Substitutions in a minibinder against a Lysobacter antitoxin domain

The target is the antitoxin Xre/MbcA/ParS-like toxin-binding domain-containing protein from Lysobacter ruishenii.

Target sequence: MDGADGTASEVAPGEVLAKAVGRAAAWLGLSDQELLQALELQAPSGELEAGSTAWHSALSLIHLAYRLEHLAGDQHGAQQWLRGSNVGLGRPPIERLVEPGGASALLDYTHTFYR

Starting minibinder: QSKLEKLADKFFNKLMKILKEYKKSGDSSKAAAKLTKLYNEFDSDIDKLIDDDDDDDDDDDDELAFAFRLWFIFTLLIIYILQYLLKLLKKKKQ

Predicted structure:
């Protein structure tokens, strides 16, 4: 515990997002490395800076998890969608997700399926 | 009323209280701090509900799915509000 410097009432908004995207990634079945790649981070961070690439990618990833739950019906379906073949993308979506801008690109791609 | 419905009511009521105080005060920094604390409490309570439900009732899949959707919705709502408040704070410092 290294929180002796801060109190629970002073948790910054970037810490909220870092925790939230961690839960979304776990729900999607992402490894720690896949999450770091999706956020374009070299190492885990307990706080994401507002306006940073990692912040925007984290928001997109959380949105994607929610959308995939809706589209696929459950957690297993969402995980299968990420790792299965995808004709529209030409490769499994997970391969795009771990590239720069992947979460946003997948969010845009899945929007075309949204009725 | 289920445990999840009670949790949802609790946290949305607390959220509305914070927003009403913000509307009166205009204090973006205080509102952001309170929202952050509220989210941490919410996230922790969701974890406890998920852990508590894993083997007791005969069919909890719907409740787990509902808990996760509640978590997604509340998380997105809080983060978007926090993002808005942070933009106001950056603008004020200029």
């Amino acid at each position: 515990m290294d929180g002796a410097d801060g109190t629970a009432s002073e948790v910054a908004p970037g810490e909220v997002l870092a925790k939230a995207v961690g839960r979304a990634a776990a729900w999607l079945g992402l490894s720690d490395q896949e999450l770091l790649q999706a956020l374009e981070l070299q190492a885990p961070s307990g706080e994401l800076e507002a306006g940073s690439t990692a912040w925007h990618s984290a928001l997109s990833l959380i949105h994607l998890a929610y959308r995939l739950e809706h589209l696929a019906g459950d957690q297993h379906g969402a995980q299968q969608w990420l790792r299965g073949s995808n004709v529209g993308l030409g490769r499994p979506p997970i391969e795009r997700l771990v590239e720069p801008g992947g979460a946003s690109a997948l969010l845009d791609y899945t929007h075309t399926f949204y009725r | 009323q289920s445990k999840l419905e009670k949790l949802a009511d609790k946290f949305f009521n607390k959220l509305m209280k914070i927003l009403k105080e913000y509307k009166k005060s205009g204090d973006s920094s205080k509102a952001a701090a309170k929202l952050t604390k509220l989210y941490n409490e919410f996230d922790s309570d969701i974890d406890k509900l998920i852990d508590d439900d894993d083997d007791d009732d005969d069919d909890d899949d719907d409740e787990l799915a509902f808990a996760f959707r509640l978590w997604f919705i509340f998380t997105l709502l809080i983060i978007y509000i926090l993002q808005y408040l942070l933009k106001l704070l950056k603008k004020k410092k200029q």

Every structure and every effect on binding described here is computed, and none has been tested by experiment.

Q: The binder's Ser44, on its second helix, has no steady contact with the target. Is a design with serine 44 to alanine worth synthesizing for tighter binding?

A: Probably not, since predicted binding looks unchanged. Alanine makes no steady contact either, so the position seems to lie outside the interface. The starting design remains the parent, the best design so far and the one the next substitution is made in.

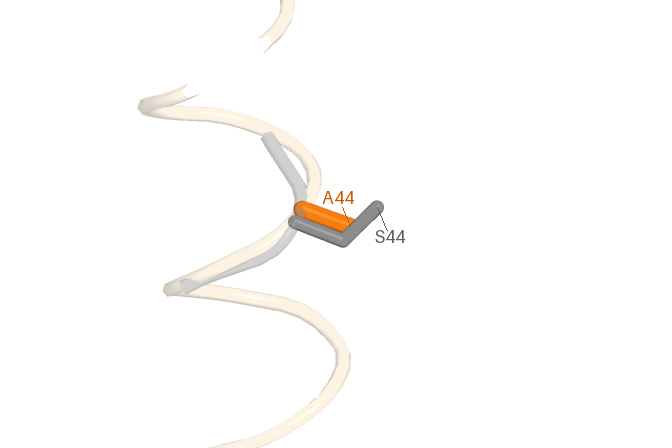
Serine 44 to alanine, with the old binder laid onto the new pose and no target residue near enough to draw; close-ups show the old side chain in gray, the new one in orange and target residues in blue. Each close-up shows one of several predicted models, with close polar atoms joined by dashes; the text follows the consensus of the predictions, so the two can differ.

Q: Phe72, on the binder's third helix, rests against the target's Trp27, Ala65 and Tyr66. What's the verdict on phenylalanine 72 to leucine?

A: Unfavorable: predicted binding is weaker, and the parent stays. The design has no reliable bound position. Leucine is still hydrophobic, but it probably lacks the reach and flat face needed to meet both aromatic target residues.

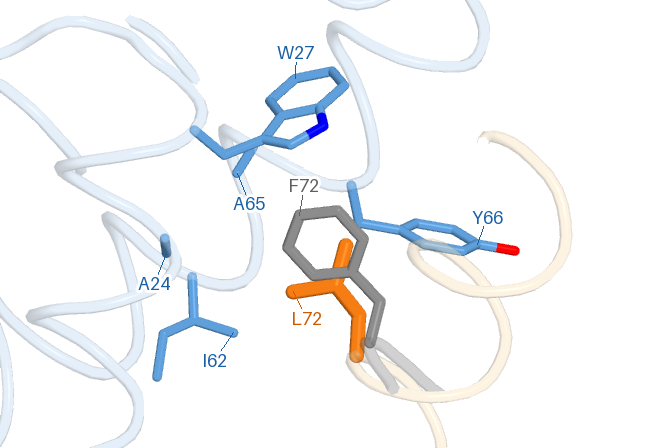
Phenylalanine 72 to leucine, with the target's Ala24, Trp27, Ile62, Ala65 and Tyr66.

Q: Farther along that helix, Gln83 lies against the target's Trp55 and hydrogen bonds to it. Does glutamine 83 to aspartate make binding tighter, looser or the same?

A: Tighter, by prediction, and this design becomes the parent. Asp83 keeps both the bond and the packing. The binder's Tyr80 picks up the target's Leu59, while the binder's Thr36 and Leu82 lose the target's Val16, and its Asn40 loses a hydrogen bond to the target's Lys19. A short, charged side chain may be a better partner for the tryptophan's ring NH, but these mixed changes don't clearly explain the gain.

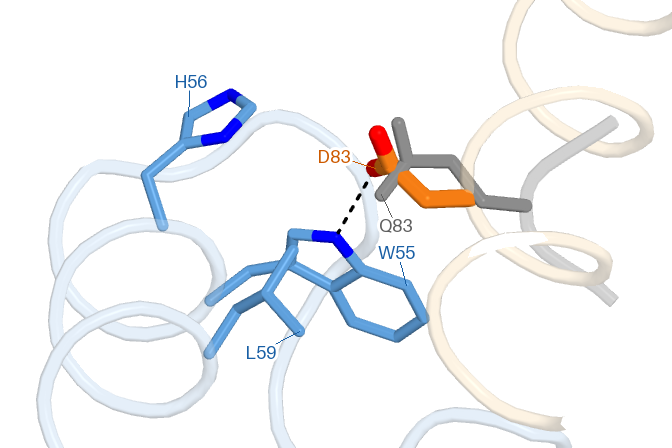
Glutamine 83 to aspartate, with the target's Trp55, His56 and Leu59.

Q: In the new parent, Phe72 still meets the target's Trp27, Ala65 and Tyr66. True or false: phenylalanine 72 to leucine makes this design a weaker binder.

A: True, and the predicted loss is large. Again the complex cannot be modelled with confidence, and the substitution is dropped. Asp83 does not appear to make up for the missing ring.

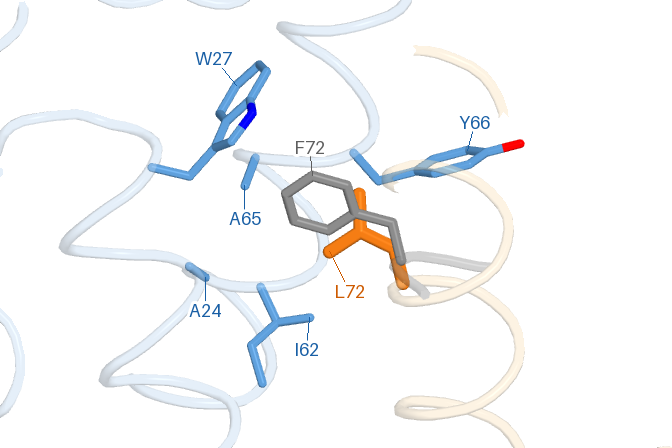
Phenylalanine 72 to leucine in the Asp83 parent, with the target's Trp27, Ala65 and Tyr66 among the residues drawn.

Q: One turn past Phe72, the binder's Leu76 touches the target's Ile62, His63 and Tyr66. Does leucine 76 to alanine raise binding?

A: It doesn't; it lowers predicted binding sharply, and the parent is kept. No dependable pose emerges. A lone methyl group would likely leave a gap in the middle of the helix's binding face.

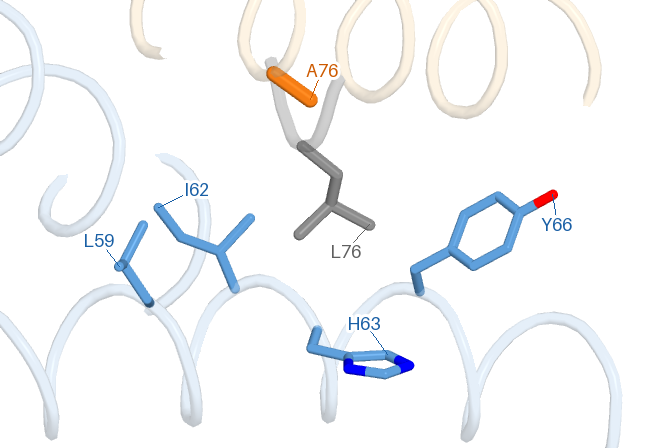
Leucine 76 to alanine, with the target's Leu59, Ile62, His63 and Tyr66.

Q: With Leu76 on those same target residues, is binding lower or higher after leucine 76 to asparagine?

A: Much lower, the predictions say, with the binder's placement again uncertain. Asparagine is close to leucine in shape, but its amide is costly to bury without hydrogen bond partners. The site seems to need nonpolar character as well as volume, and the parent keeps its leucine.

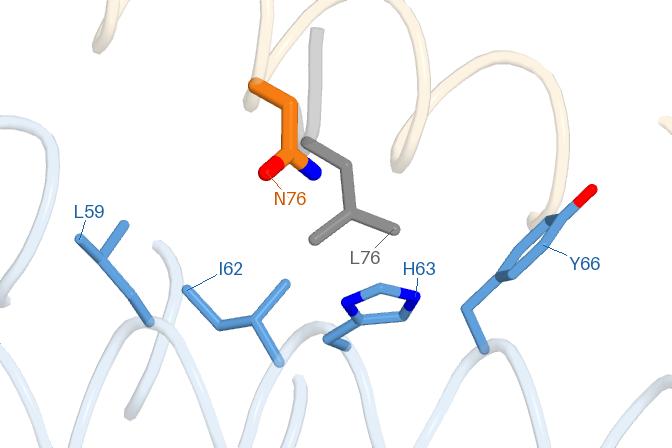
Leucine 76 to asparagine, with the target's Leu59, Ile62, His63 and Tyr66.

Q: Is leucine 76 to phenylalanine, which puts a ring in place of the side chain touching the target's Ile62, His63 and Tyr66, worth synthesizing?

A: No, it is expected to bind worse, so it is set aside. Phe76 holds Ile62 and His63 but misses Tyr66. The binder's Arg69 gains Tyr66 and its Asn40 bonds to Lys19 again, but its Phe72, Ile79 and Asp83 lose contacts with the target's Trp27, Leu59 and Trp55, respectively. The ring may be too bulky to let the helix seat evenly.

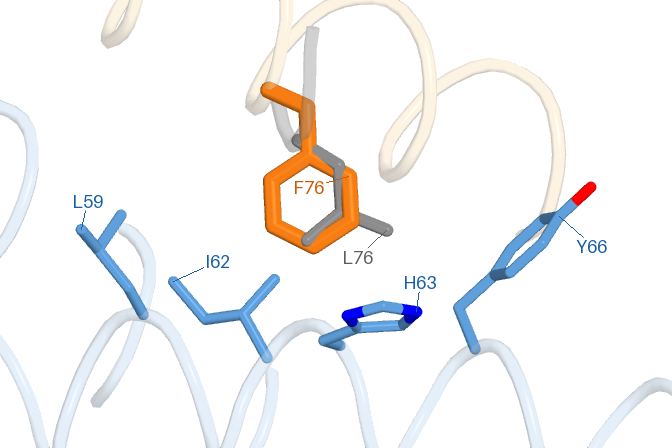
Leucine 76 to phenylalanine, with the target's Leu59, Ile62, His63 and Tyr66.

Q: Trp71, on the binder's third helix, covers the target's Ala20 and Arg23. What's the verdict on tryptophan 71 to glycine?

A: Strongly unfavorable: modelled binding is far weaker, and the parent stands. There is no trustworthy pose to inspect. Glycine removes a broad ring suited to lying over alanine and the arginine's stem, and it also tends to destabilize helices. Either effect could contribute.

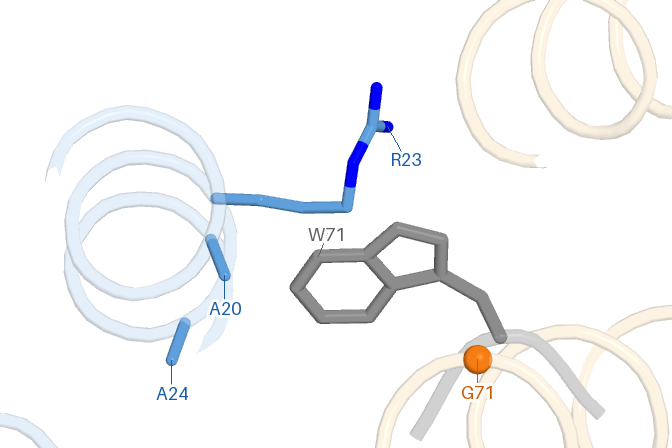
Tryptophan 71 to glycine, with the target's Ala20, Arg23 and Ala24.

Q: The binder's Tyr80 leans on the target's Leu59 and hydrogen bonds to its His63. Tighter, looser or the same for tyrosine 80 to aspartate?

A: Looser, as modelled, so the substitution is not kept. Asp80 has no lasting contact with the target. Aspartate can pair with histidine, but here it is probably too short to get there.

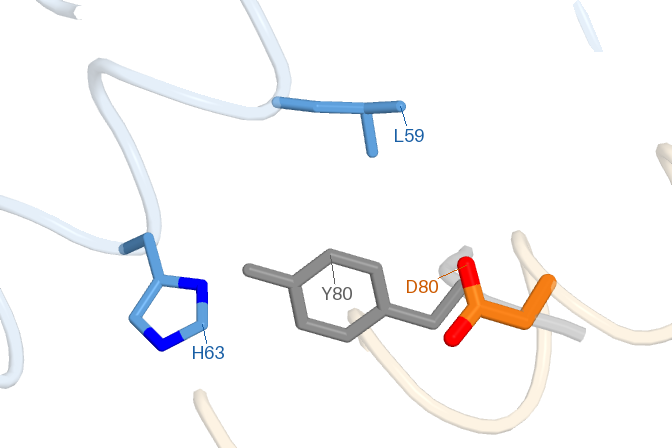
Tyrosine 80 to aspartate, with the target's Leu59 and His63.

Q: Late in the third helix, the binder's Leu86 nestles among the target's Pro13, Ala50 and Trp55. True or false: leucine 86 to phenylalanine weakens binding.

A: True, predicted binding falls, and the parent is unchanged. Phe86 retains only Pro13, the binder shifts on the target, and its Tyr80 comes off the target's Leu59. The rigid ring apparently does not fit the space that leucine fills.

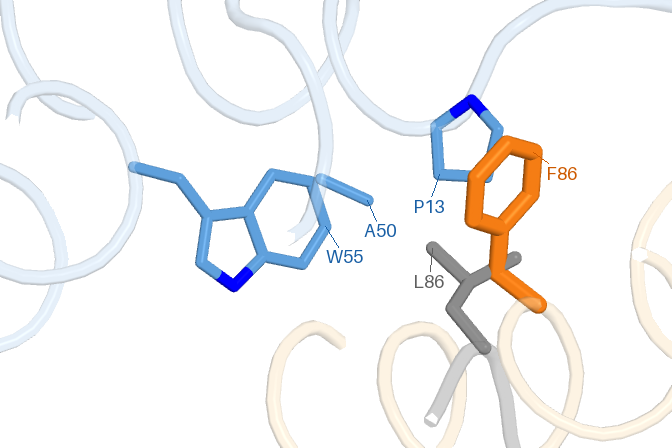
Leucine 86 to phenylalanine, with the target's Pro13, Ala50 and Trp55.

Q: Back on the second helix, the binder's Tyr39 touches the target's Val16. Does tyrosine 39 to tryptophan raise binding?

A: It does, by a large predicted margin, and this design is the new parent. Trp39 keeps Val16 and extends over the target's Lys19 and Ala20, while the binder's Thr36 regains Val16. The wider ring likely buries nonpolar surface, including the lysine's carbon chain, that tyrosine leaves uncovered.

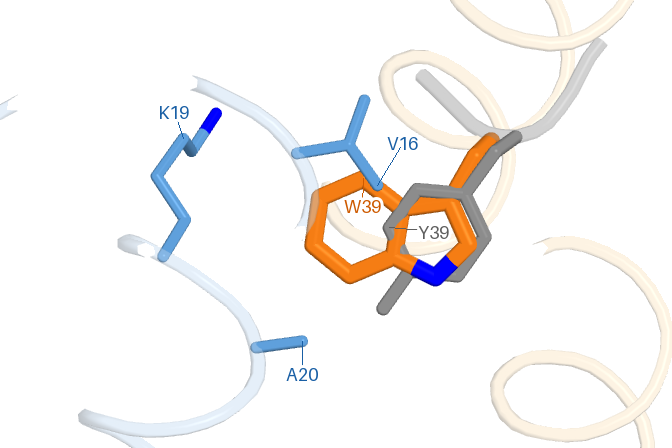
Tyrosine 39 to tryptophan, with the target's Val16, Lys19 and Ala20.

Q: With Trp39 in place, Leu76 still contacts the target's Ile62, His63 and Tyr66. Is binding lower or higher after leucine 76 to alanine in this parent?

A: Far lower, by prediction, and it is not carried forward. This time there is a pose, in which Ala76 makes no steady contact. The binder's Arg69 trades packing on the target's His70 for Glu69, and its Tyr80 and Leu86 lose the target's Leu59 and Ala50. Removing the leucine seems to loosen packing farther along the helix.

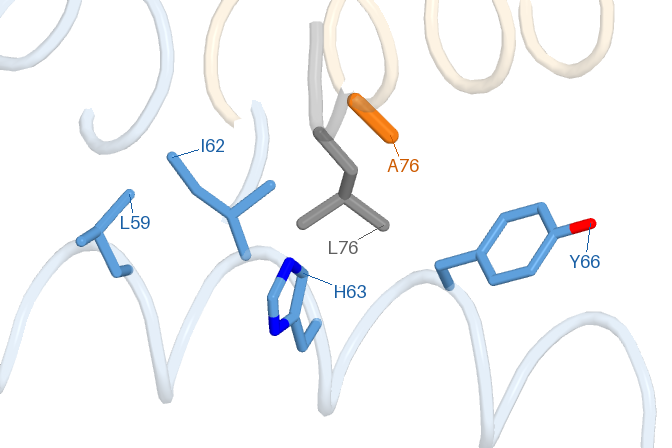
Leucine 76 to alanine in the Trp39 parent, with the target's Leu59, Ile62, His63 and Tyr66.

Q: Is leucine 76 to isoleucine, which offers the same target residues a side chain of equal size, worth synthesizing?

A: No, it is predicted to bind worse, and the parent stays. Like phenylalanine, Ile76 reaches Ile62 and His63 but not Tyr66. The binder's Arg69 and Leu82 add packing on the target's Glu69 and Val16, while its Tyr80 loses Leu59. Isoleucine branches nearer the backbone, so shape probably matters here along with size and hydrophobicity.

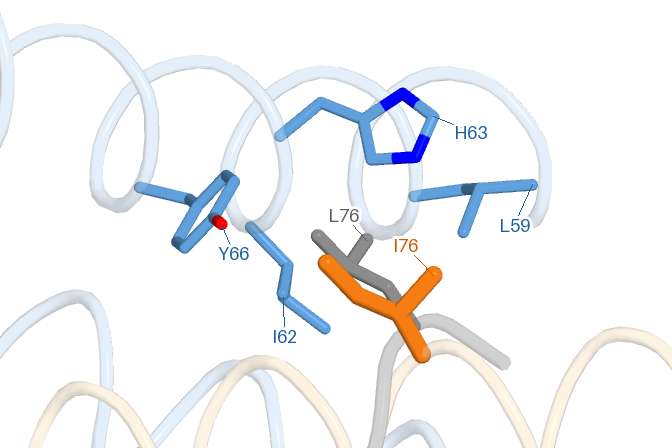
Leucine 76 to isoleucine, with the target's Leu59, Ile62, His63 and Tyr66.

Q: The parent's Asp83 hydrogen bonds to the target's Trp55. What's the verdict on aspartate 83 to tyrosine?

A: Unfavorable: predicted binding is much weaker, so Asp83 stays. Tyr83 presses on the target's Ala50 and Trp55, but the hydrogen bond is gone. The binder's Ile79 and Leu89 gain the target's Trp55 and Val11, yet its Leu76 loses Tyr66, and its Ile79 and Tyr80 lose Leu59. The bulky ring likely disturbs the central packing as well as costing the bond.

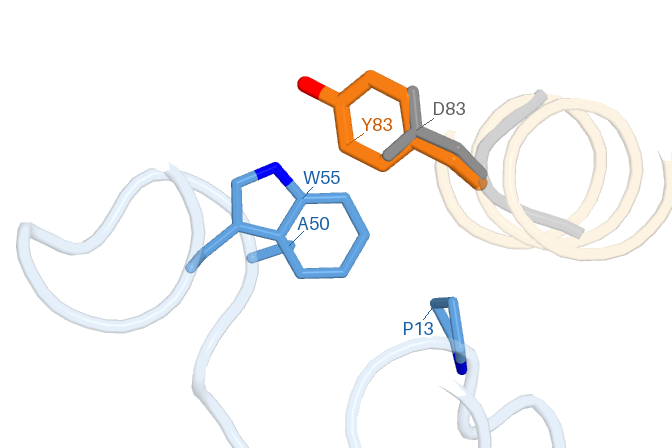
Aspartate 83 to tyrosine, with the old binder laid onto the new pose and the target's Pro13, Ala50 and Trp55 drawn.

Q: The binder's Tyr80 still touches the target's Leu59 and bonds to its His63. Tighter, looser or the same for tyrosine 80 to alanine?

A: Looser, according to the prediction, and the parent holds. Ala80 falls out of steady contact. The binder's Leu82 gains the target's Val16, but its Leu76 loses His63 and its Leu86 loses Trp55. Neutral alanine does poorly just as charged aspartate does, which points to the loss of tyrosine's reach and hydrogen bond as the shared cause.

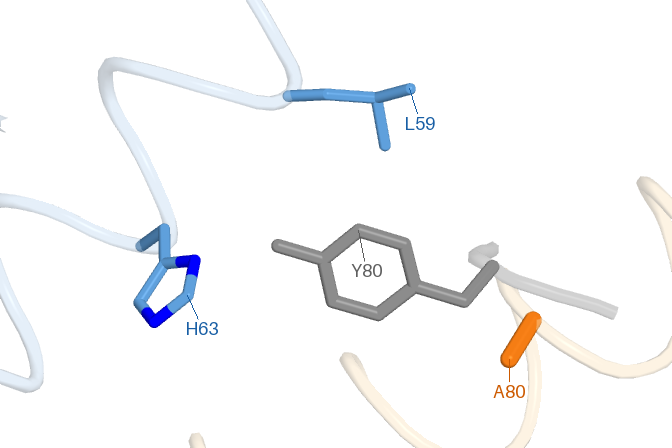
Tyrosine 80 to alanine, with the target's Leu59 and His63.

Q: Thr36, on the binder's second helix, sits against the target's Val11 and Val16. True or false: threonine 36 to alanine weakens binding.

A: False, predicted binding strengthens, and this design becomes the parent. Ala36 keeps Val11 and exchanges Val16 for the target's Pro13. The binder's Asn40, Ile79 and Leu82 gain the target's Val11, Ile62 and Val16, respectively, though its Tyr80 loses Leu59. A smaller side chain may let the target's loop and the start of its helix come closer, and alanine also suits a helix better than threonine does.

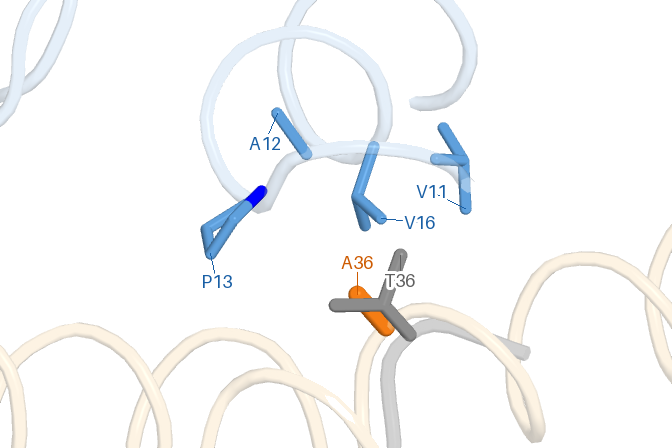
Threonine 36 to alanine, with the target's Val11, Ala12, Pro13 and Val16.

Q: In the Ala36 parent, Leu76 again meets the target's Ile62, His63 and Tyr66. Does leucine 76 to alanine raise binding here?

A: It doesn't; it lowers predicted binding, and the leucine stays. Ala76 again has no steady partner. The binder's Ala32, Arg69 and Asp83 add packing on the target's Pro13, Tyr66 and Trp55, but its Phe72, Ile73 and Ile79 lose Trp27, Tyr66 and Ile62. The drop is milder than in earlier parents, perhaps because the second helix now offers more support.

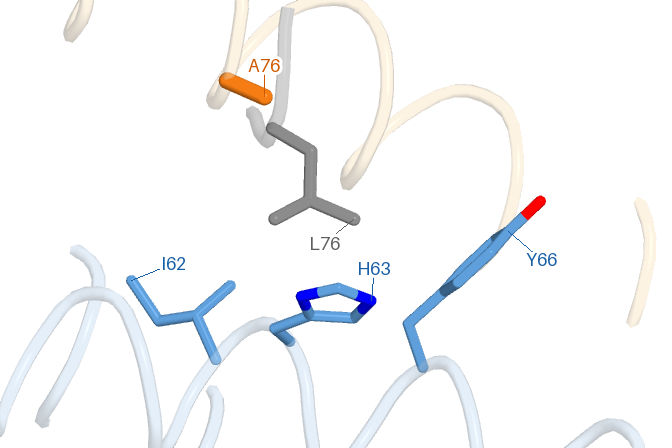
Leucine 76 to alanine in the Ala36 parent, with the target's Ile62, His63 and Tyr66.

The best design overall carries glutamine 83 to aspartate, tyrosine 39 to tryptophan and threonine 36 to alanine. It is predicted to bind far better than the starting design, and its interface is modelled with confidence.

Final minibinder: QSKLEKLADKFFNKLMKILKEYKKSGDSSKAAAKLAKLWNEFDSDIDKLIDDDDDDDDDDDDELAFAFRLWFIFTLLIIYILDYLLKLLKKKKQ

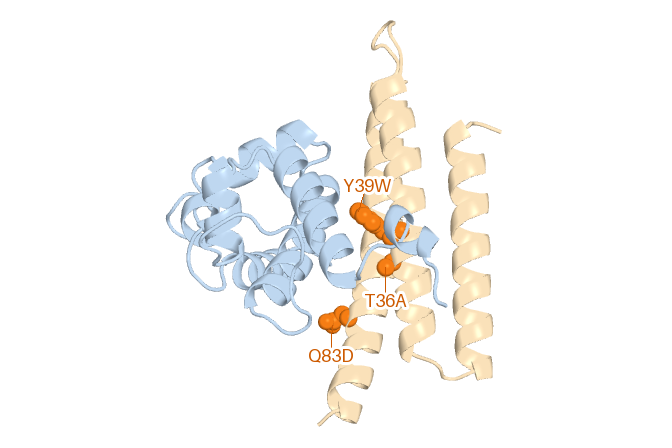
The whole final complex, with the target in pale blue, the binder in pale orange and the side chains that differ from the start as orange spheres.

For this target, the predictions favor a closely fitted hydrophobic face on the binder's third helix. That means Trp71 over the target's Ala20 and Arg23, aromatic Phe72 by its Trp27 and Tyr66, and Leu76 spanning its Ile62, His63 and Tyr66. Leucine beats every smaller, larger, polar or differently branched residue tried at 76. Farther along, they favor a long hydrogen bonding side chain at 80 for the target's His63, a short acceptor at 83 for its Trp55, and leucine at 86.

On the binder's second helix, they favor a small residue at 36 beside the target's Val11 and Pro13, and a broad aromatic at 39 across its Val16, Lys19 and Ala20. Salt bridges from the binder's Asp43 and Asp47 to the target's Arg23, and from the binder's Arg69 to the target's Glu69, appear in both the starting and final models, though no substitution tests them.

The predictions argue against shrinking binder positions 71, 72, 76 or 80, and against putting rings at 76, 83 or 86. Of the places tried, only position 39 rewards extra bulk.